# Substitutions in a minibinder against a bacterial GxxExxY protein

The target was a GxxExxY protein from bacteria.

Target sequence: MQQIQFIYEQLSYRIIGAIYDVYNNLGPGLKEKTYKDAITIALNKLQISFQREWCVKACYSGVVVGKRFFDFLIDNTIVLEIKIGNYYAPQHMKQTNDYLHVSKLKLAILAYFGSDRVRIKRLVNLY

Starting binder sequence: SEEIELAIQAFANLGLRIPPSEADIAMAYYDAYMNGDDDAEVKVAAEVVKKYGIDMTPEELRSIIESGDVPVMRKLYEQVAAQ

Structure prediction before any mutation:
Amino acid sequence: MQQIQFIYEQLSYRIIGAIYDVYNNLGPGLKEKTYKDAITIALNKLQISFQREWCVKACYSGVVVGKRFFDFLIDNTIVLEIKIGNYYAPQHMKQTNDYLHVSKLKLAILAYFGSDRVRIKRLVNLY
Amino acid sequence: SEEIELAIQAFANLGLRIPPSEADIAMAYYDAYMNGDDDAEVKVAAEVVKKYGIDMTPEELRSIIESGDVPVMRKLYEQVAAQ
Repeated sequence: MQQIQFIYEQLSYRIIGAIYDVYNNLGPGLKEKTYKDAITIALNKLQISFQREWCVKACYSGVVVGKRFFDFLIDNTIVLEIKIGNYYAPQHMKQTNDYLHVSKLKLAILAYFGSDRVRIKRLVNLY
Repeated sequence: SEEIELAIQAFANLGLRIPPSEADIAMAYYDAYMNGDDDAEVKVAAEVVKKYGIDMTPEELRSIIESGDVPVMRKLYEQVAAQ
């Protein structure tokens, strides 16, 4: 079995902790923007740098042929995507992975704020 | 194919990268993952860790799969590295 390095372990732990803190304090059923705004506050309290609504562009021969806005780029290393829902969306996961490849970023965290819990998935760019 | 690549990537997202010869296992995990079937994900992951002698319980695998449990993921990565 091939080994994969556990990248960004400590930063991941802090981000996931912030996500759970937000959900445990606010509870389910709120708008996506509300959770994003609360996560912004939590990251600031942890003194973690980030950019909101970070744009990744796919280019061919100097021409932009696609783009995507990620909810957060944290410490210029980890993409964080926030969704409301109880199930992972296959198209969301595929598109996130494609734009990790485009941006040469190595890790995304998908946080799905559901009716009874948060579900968290790691997407590792093996490229 | 793209589906096989996505299946291997989905399994690697658990922290385990399997060789291409294990594509059937990767596809089973991917099907569970895409359907949001956490119980099936845990079952497939438990079969893999047993097959490769990785010391992880189904409960530990569930905490990774459902919650992104970083300390338990670190344990899994260390177990794989010791192979």

Every structure here was modelled, and every binding outcome was predicted from those models rather than measured.

## The first helix and partner sites across the binder

The first trial made the substitution A12M in the binder's first helix, where Ala12 rested against target Leu126. The variant scored far below the starting design, which remained the template, the best design so far. No reliable bound arrangement emerged, perhaps because the long methionine did not fit where a methyl group had.

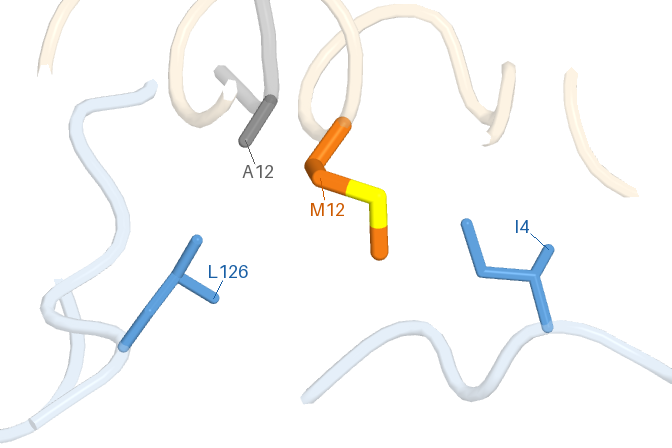
A12M is shown near target Ile4 and Leu126, with the old side chain gray, the new one orange and target residues blue. These views use one predicted model apiece and draw its polar contacts as dashes; the text follows the consensus of the predictions, so the two can differ.

The second trial paired A12E with Y77D in the fifth helix, where Tyr77 lay against target Ile4, Gln5 and Phe6. The pair was predicted to be very harmful, and the binder could not be placed with confidence. Both substitutions put charge beside nonpolar groups, so either could have been responsible.

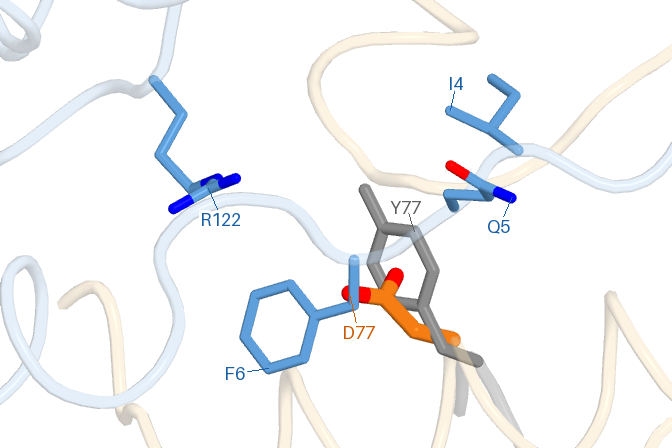
Y77D is shown with target Ile4, Gln5, Phe6 and Arg122.

Trial 3 combined L6R and R74H. Binder Leu6 only grazed target Lys94, while Arg74 leaned on target Phe6 and formed a salt bridge with Glu9. The result was far inferior by the score, with no dependable complex. A shorter, mostly neutral histidine would probably lose that bridge, though the new arginine may also have mattered.

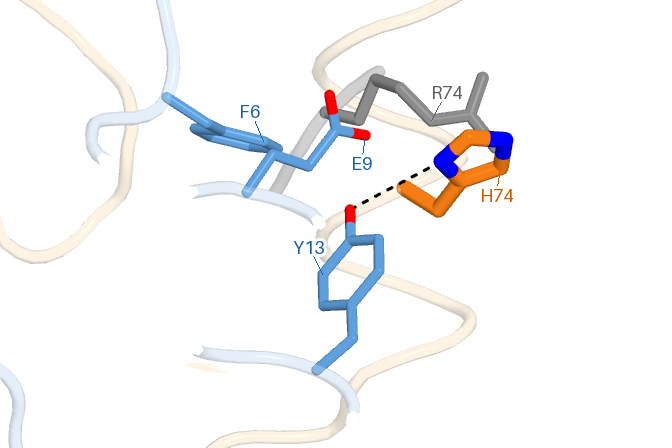
R74H appears beside target Phe6, Glu9 and Tyr13.

Trial 4 revisited Leu6 with L6F and added S67N in the fourth helix, where Ser67 hydrogen-bonded to target Tyr20 through both backbone and side chain. This design scored above the template and replaced it. The binder's new Phe6 settled against target Pro90 and Met93, and Asn67 preserved the bonding to Tyr20. Binder Glu66 and Gly68 gained backbone hydrogen bonds with target Ile120, although Asp38 lost its salt bridge to target Arg117. Added nonpolar contact or better backbone pairing may have helped, but neither substitution was tested alone.

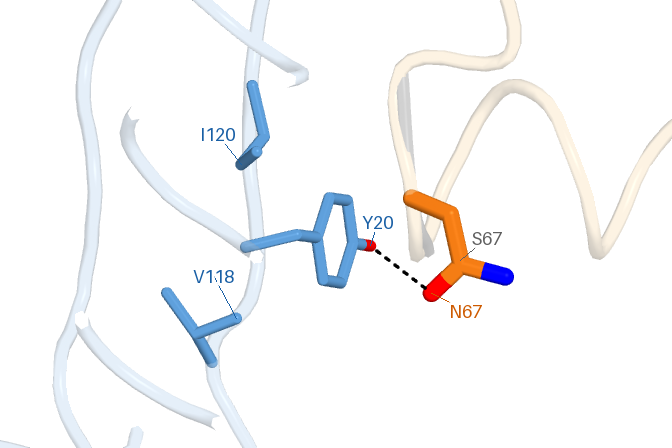
S67N is drawn with target Tyr20, Val118 and Ile120.

Trial 5 introduced Q9K and M73Q. In the first helix, Gln9 hydrogen-bonded to target Asn97 and the Val124 backbone and touched Leu123 and Leu126. In the fifth, Met73 contacted target Phe6 and Arg122. The pair was expected to enhance affinity greatly, and both were carried forward.

The binder shifted on the target. Lys9 hydrogen-bonded to the backbone of target Asn125 and Tyr127, while Gln73 retained the contact with target Phe6. Binder Phe6 now met target Leu126 and Tyr127, and Ala12 moved to target Ile4. Lysine's long reach plausibly suited the carbonyls of the target's tail, though the gain cannot be assigned to one substitution.

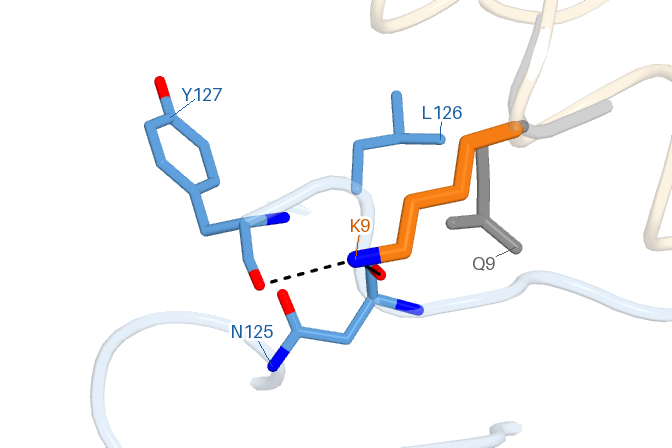
Q9K is shown alongside target Asn125, Leu126 and Tyr127.

## The middle helices and the flanking contacts

Trial 6 made Y30L in the second helix, where Tyr30 only brushed target Leu126. It was superior by the score and became the template. Leu30 was just as peripheral, but Tyr33 gained a hydrogen bond to the target's Arg122 backbone, Met34 reached target Leu126, and the Glu66 backbone bonded to target Arg117. Binder Tyr77 lost a hydrogen bond to the target's Gln5 backbone. The benefit may have been indirect, with a smaller side chain letting its neighbours settle.

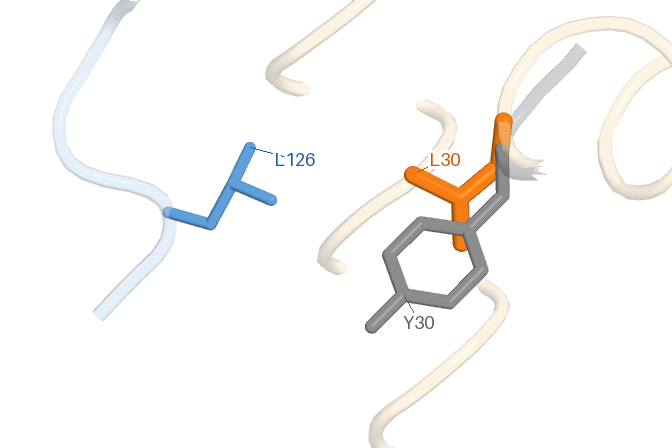
Y30L is shown next to target Leu126.

In trial 7, K9L replaced the lysine bonded to the target's tail, and V70A shortened a fifth-helix valine nestled against target Phe6, Glu9 and Tyr13. The variant scored far below the template and had no trustworthy placement. Leucine's side chain cannot donate hydrogen bonds and alanine covers less surface, so either patch may have suffered.

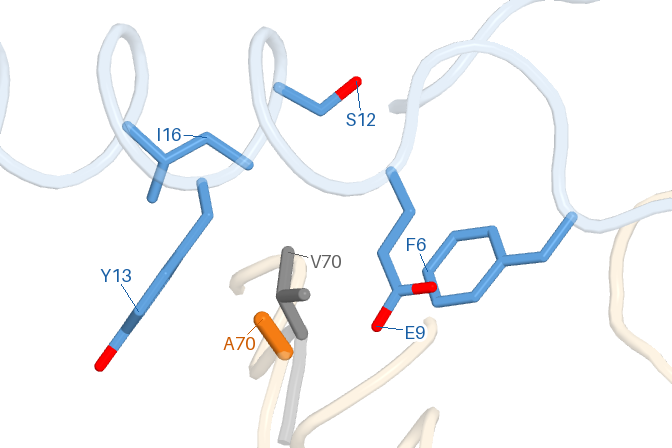
V70A appears among target Phe6, Glu9, Ser12, Tyr13 and Ile16.

Trial 8 tested G36I in the loop after the second helix, where Gly36 lay at the fringe of target Tyr88 and Met93. It was predicted to be strongly harmful, and the binding geometry was uncertain. Glycine can adopt backbone angles that isoleucine resists, which this turn may have required.

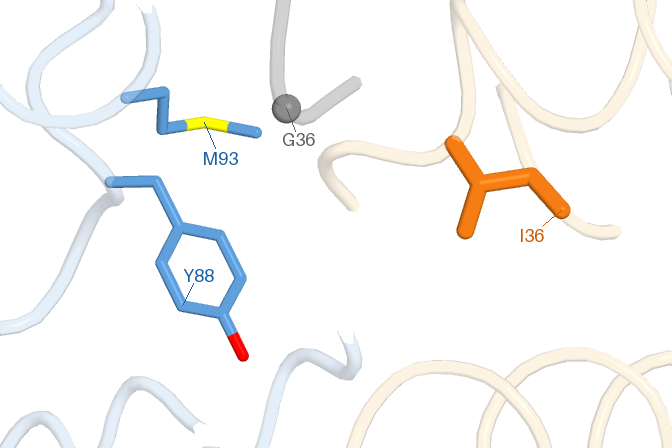
G36I is drawn near target Tyr88 and Met93.

Trial 9 altered the fourth helix with I65T and E66L. Ile65 scarcely reached target Ile120 and Lys121, whereas Glu66 formed salt bridges with target Arg117 and Arg119 and paired its backbone with Ile120. The substitutions were expected to reduce affinity sharply, and no convincing complex emerged. Removing the charge beside those arginines was a likely cause, although threonine could also have unsettled the helix.

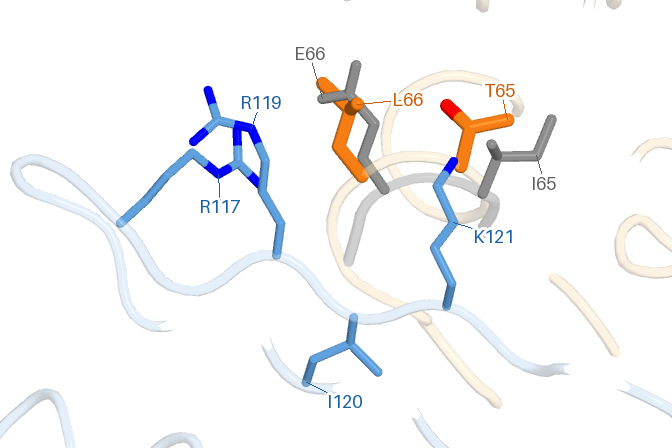
E66L and I65T are shown with target Arg117, Arg119, Ile120 and Lys121.

Trial 10 made Q73I, where the binder's glutamine touched target Phe6. This design was far inferior by the score. Ile73 kept that contact, and the Glu66 backbone lost its hydrogen bond to target Arg117, which hardly explains so large a drop. Possibly a branched side chain fitted this helical site less well than methionine or glutamine.

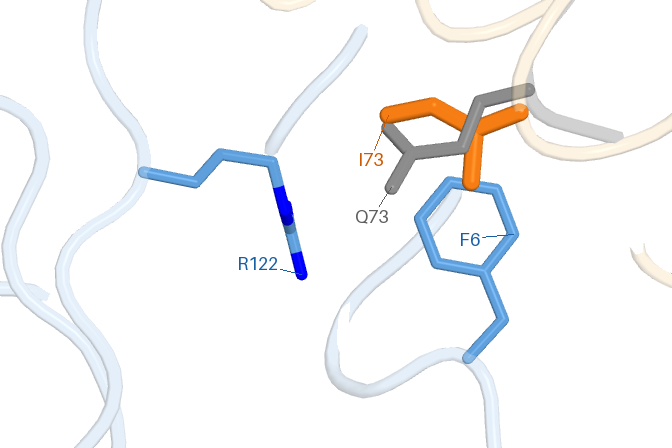
Q73I appears beside target Phe6 and Arg122.

Trial 11 joined G36V, at the loop glycine, with N67L, where Asn67 hydrogen-bonded to target Arg117 and, through its backbone, Tyr20. The pair scored far below the template, leaving the binder's position unresolved. Valine may have strained the loop, as suspected for isoleucine, while leucine removed a polar group. Their effects could not be separated.

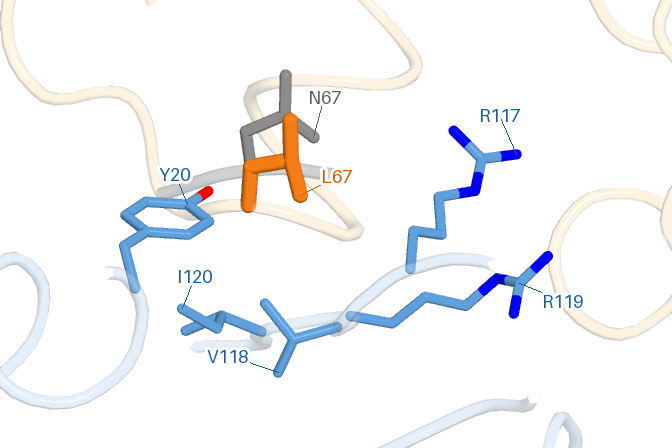
N67L is drawn with target Tyr20 and Arg117 through Ile120.

## Contacts with the target's two ends and its strand

Trial 12 made Y77R alone, replacing the ring that covered target Ile4, Gln5 and Phe6. It was predicted to be very harmful and gave no reliable bound model. Consistent with the earlier aspartate variant, this suggested that the patch preferred a broad, uncharged surface to a charge of either sign.

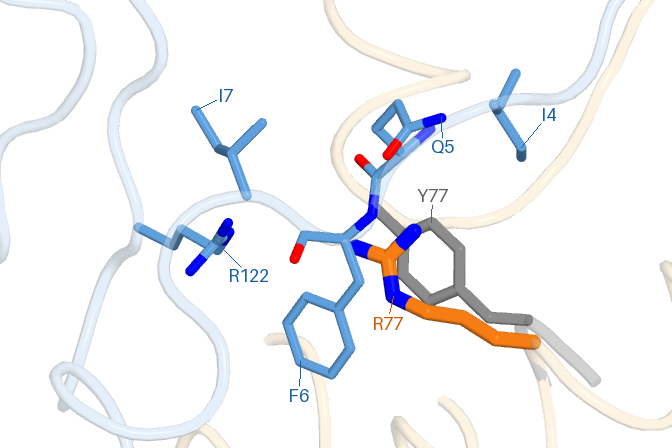
Y77R is shown with target Ile4, Gln5, Phe6, Ile7 and Arg122.

Trial 13 introduced M34Y in the second helix, where Met34 rested on target Leu126. The substitution was expected to reduce affinity greatly. Tyr34 still touched that leucine, while binder Tyr33 lost its hydrogen bond to the target's Arg122 backbone and Tyr77 regained one to target Gln5. The rigid ring may have been too bulky here.

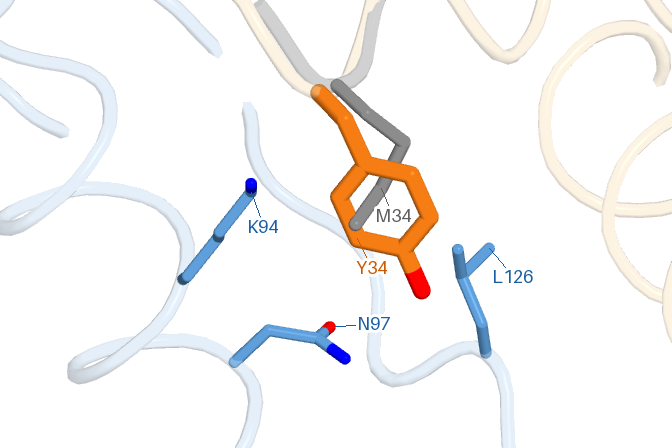
M34Y appears near target Lys94, Asn97 and Leu126.

Trial 14 combined N13M and E66Q. In the first helix, Asn13 hydrogen-bonded to the backbone and side chain of target Arg122 and touched Val124, while Glu66 bridged target Arg117 and Arg119. By the score, the variant was far inferior. Met13 kept the packing without the hydrogen bonds, and Gln66 bonded to target Arg117 but made no salt bridges. Binder Asp38 also lost its bridge to target Arg119. New hydrogen bonds elsewhere apparently could not offset these polar losses.

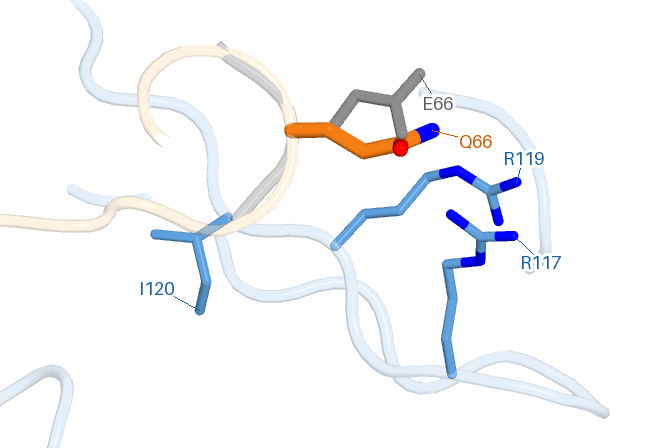
E66Q is shown with target Arg117, Arg119 and Ile120.

Trial 15 shortened the same glutamate with E66D and replaced the tyrosine over target Ile4, Gln5 and Phe6 with Y77L. It scored far below the template. Asp66 retained the salt bridges but no longer lay along target Arg117 or bonded to it through the backbone. Leu77 missed target Gln5, and binder Arg74 lost contact with target Phe6. Keeping charge and nonpolar character was seemingly not enough without the original reach at one or both sites.

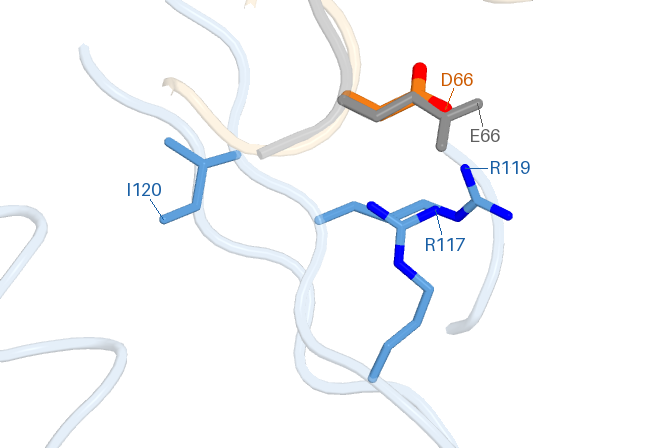
E66D is drawn beside target Arg117, Arg119 and Ile120.

Trial 16 returned to the methionine on target Leu126 with M34L. It was predicted to be harmless, scoring about level with the template, which kept Met34. Leu34 only skimmed target Met93, Asn97 and Leu126, and Tyr33 again lost its bond to target Arg122. That loss alone therefore seemed unlikely to explain the M34Y result, leaving bulk the more plausible cause.

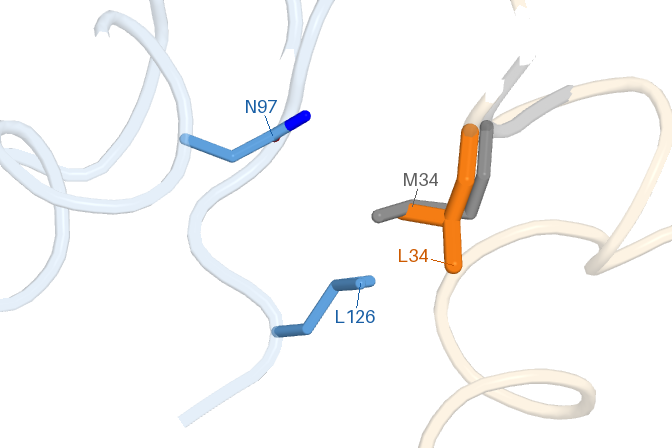
M34L appears with target Asn97 and Leu126.

Trial 17 paired E66D, at the arginine-bridging glutamate, with L16N in the loop after the first helix, where Leu16 lightly touched target Ile4. The pair was expected to reduce affinity sharply, and its binding mode was uncertain. Both aspartate-66 designs fared poorly, casting suspicion on the shorter acid, but losing Leu16 might also have loosened the binder's fold.

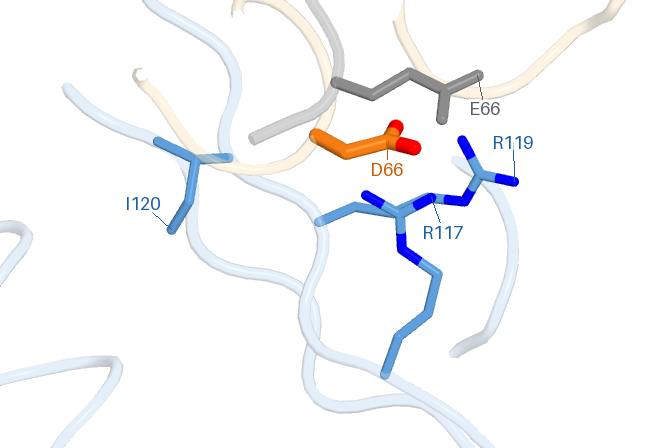
E66D is shown near target Arg117, Arg119 and Ile120.

Trial 18 made N13L, at the asparagine bonded to target Arg122, and A81L, where the fifth helix just reached target Gln3. The design was far inferior by the score. Leu13 contacted target Leu107, Arg122, Leu123 and Val124 without hydrogen bonding, Leu81 found no stable partner, and Glu66 lost its bridge to target Arg119. As with methionine, nonpolar contact seemed a poor replacement for the bonds of Asn13, though neither substitution was isolated.

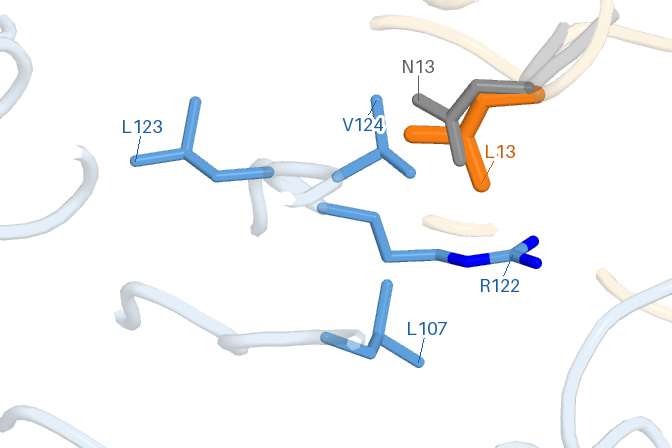
N13L is drawn among target Leu107, Arg122, Leu123 and Val124.

## The interface as a whole

The best design came from trial 6. It carried L6F, Q9K, Y30L, S67N and M73Q, scored far above the start, and had a confidently predicted interface.

Final binder sequence: SEEIEFAIKAFANLGLRIPPSEADIAMAYLDAYMNGDDDAEVKVAAEVVKKYGIDMTPEELRSIIENGDVPVQRKLYEQVAAQ

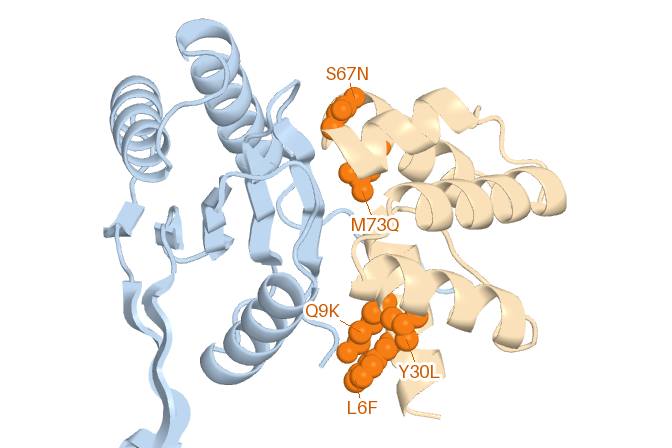
The whole final complex is shown with the target pale blue, the binder pale orange and the side chains that differ from the start as orange spheres.

Along the target's basic stretch from Arg117 to Lys121, the predictions favor acidic binder residues at positions 38, 41 and 66, with glutamate at 66 also pairing its backbone with target Ile120. They favor hydrogen-bonding groups on either side: Asn67 toward target Tyr20 and Arg117, and Asn13 and Tyr33 toward target Arg122.

At the target's N-terminal end, the favored binder covers Ile4, Phe6 and Tyr13 with aromatic Tyr77 and compact Ala12, Val70 and Pro71. Unbranched Gln73 sits alongside, and Arg74 pairs with target Glu9. At the C-terminal tail, it offers Lys9 to the backbone and its own Phe6 to target Leu126 and Tyr127, with leucine at 30 and methionine or leucine at 34.

Single substitutions argue against isoleucine at binder positions 36 and 73, methionine at 12, tyrosine at 34 and arginine at 77. Less directly, the paired trials suggest keeping the polar side chains at 9, 13, 66 and 67 rather than trading them for nonpolar ones.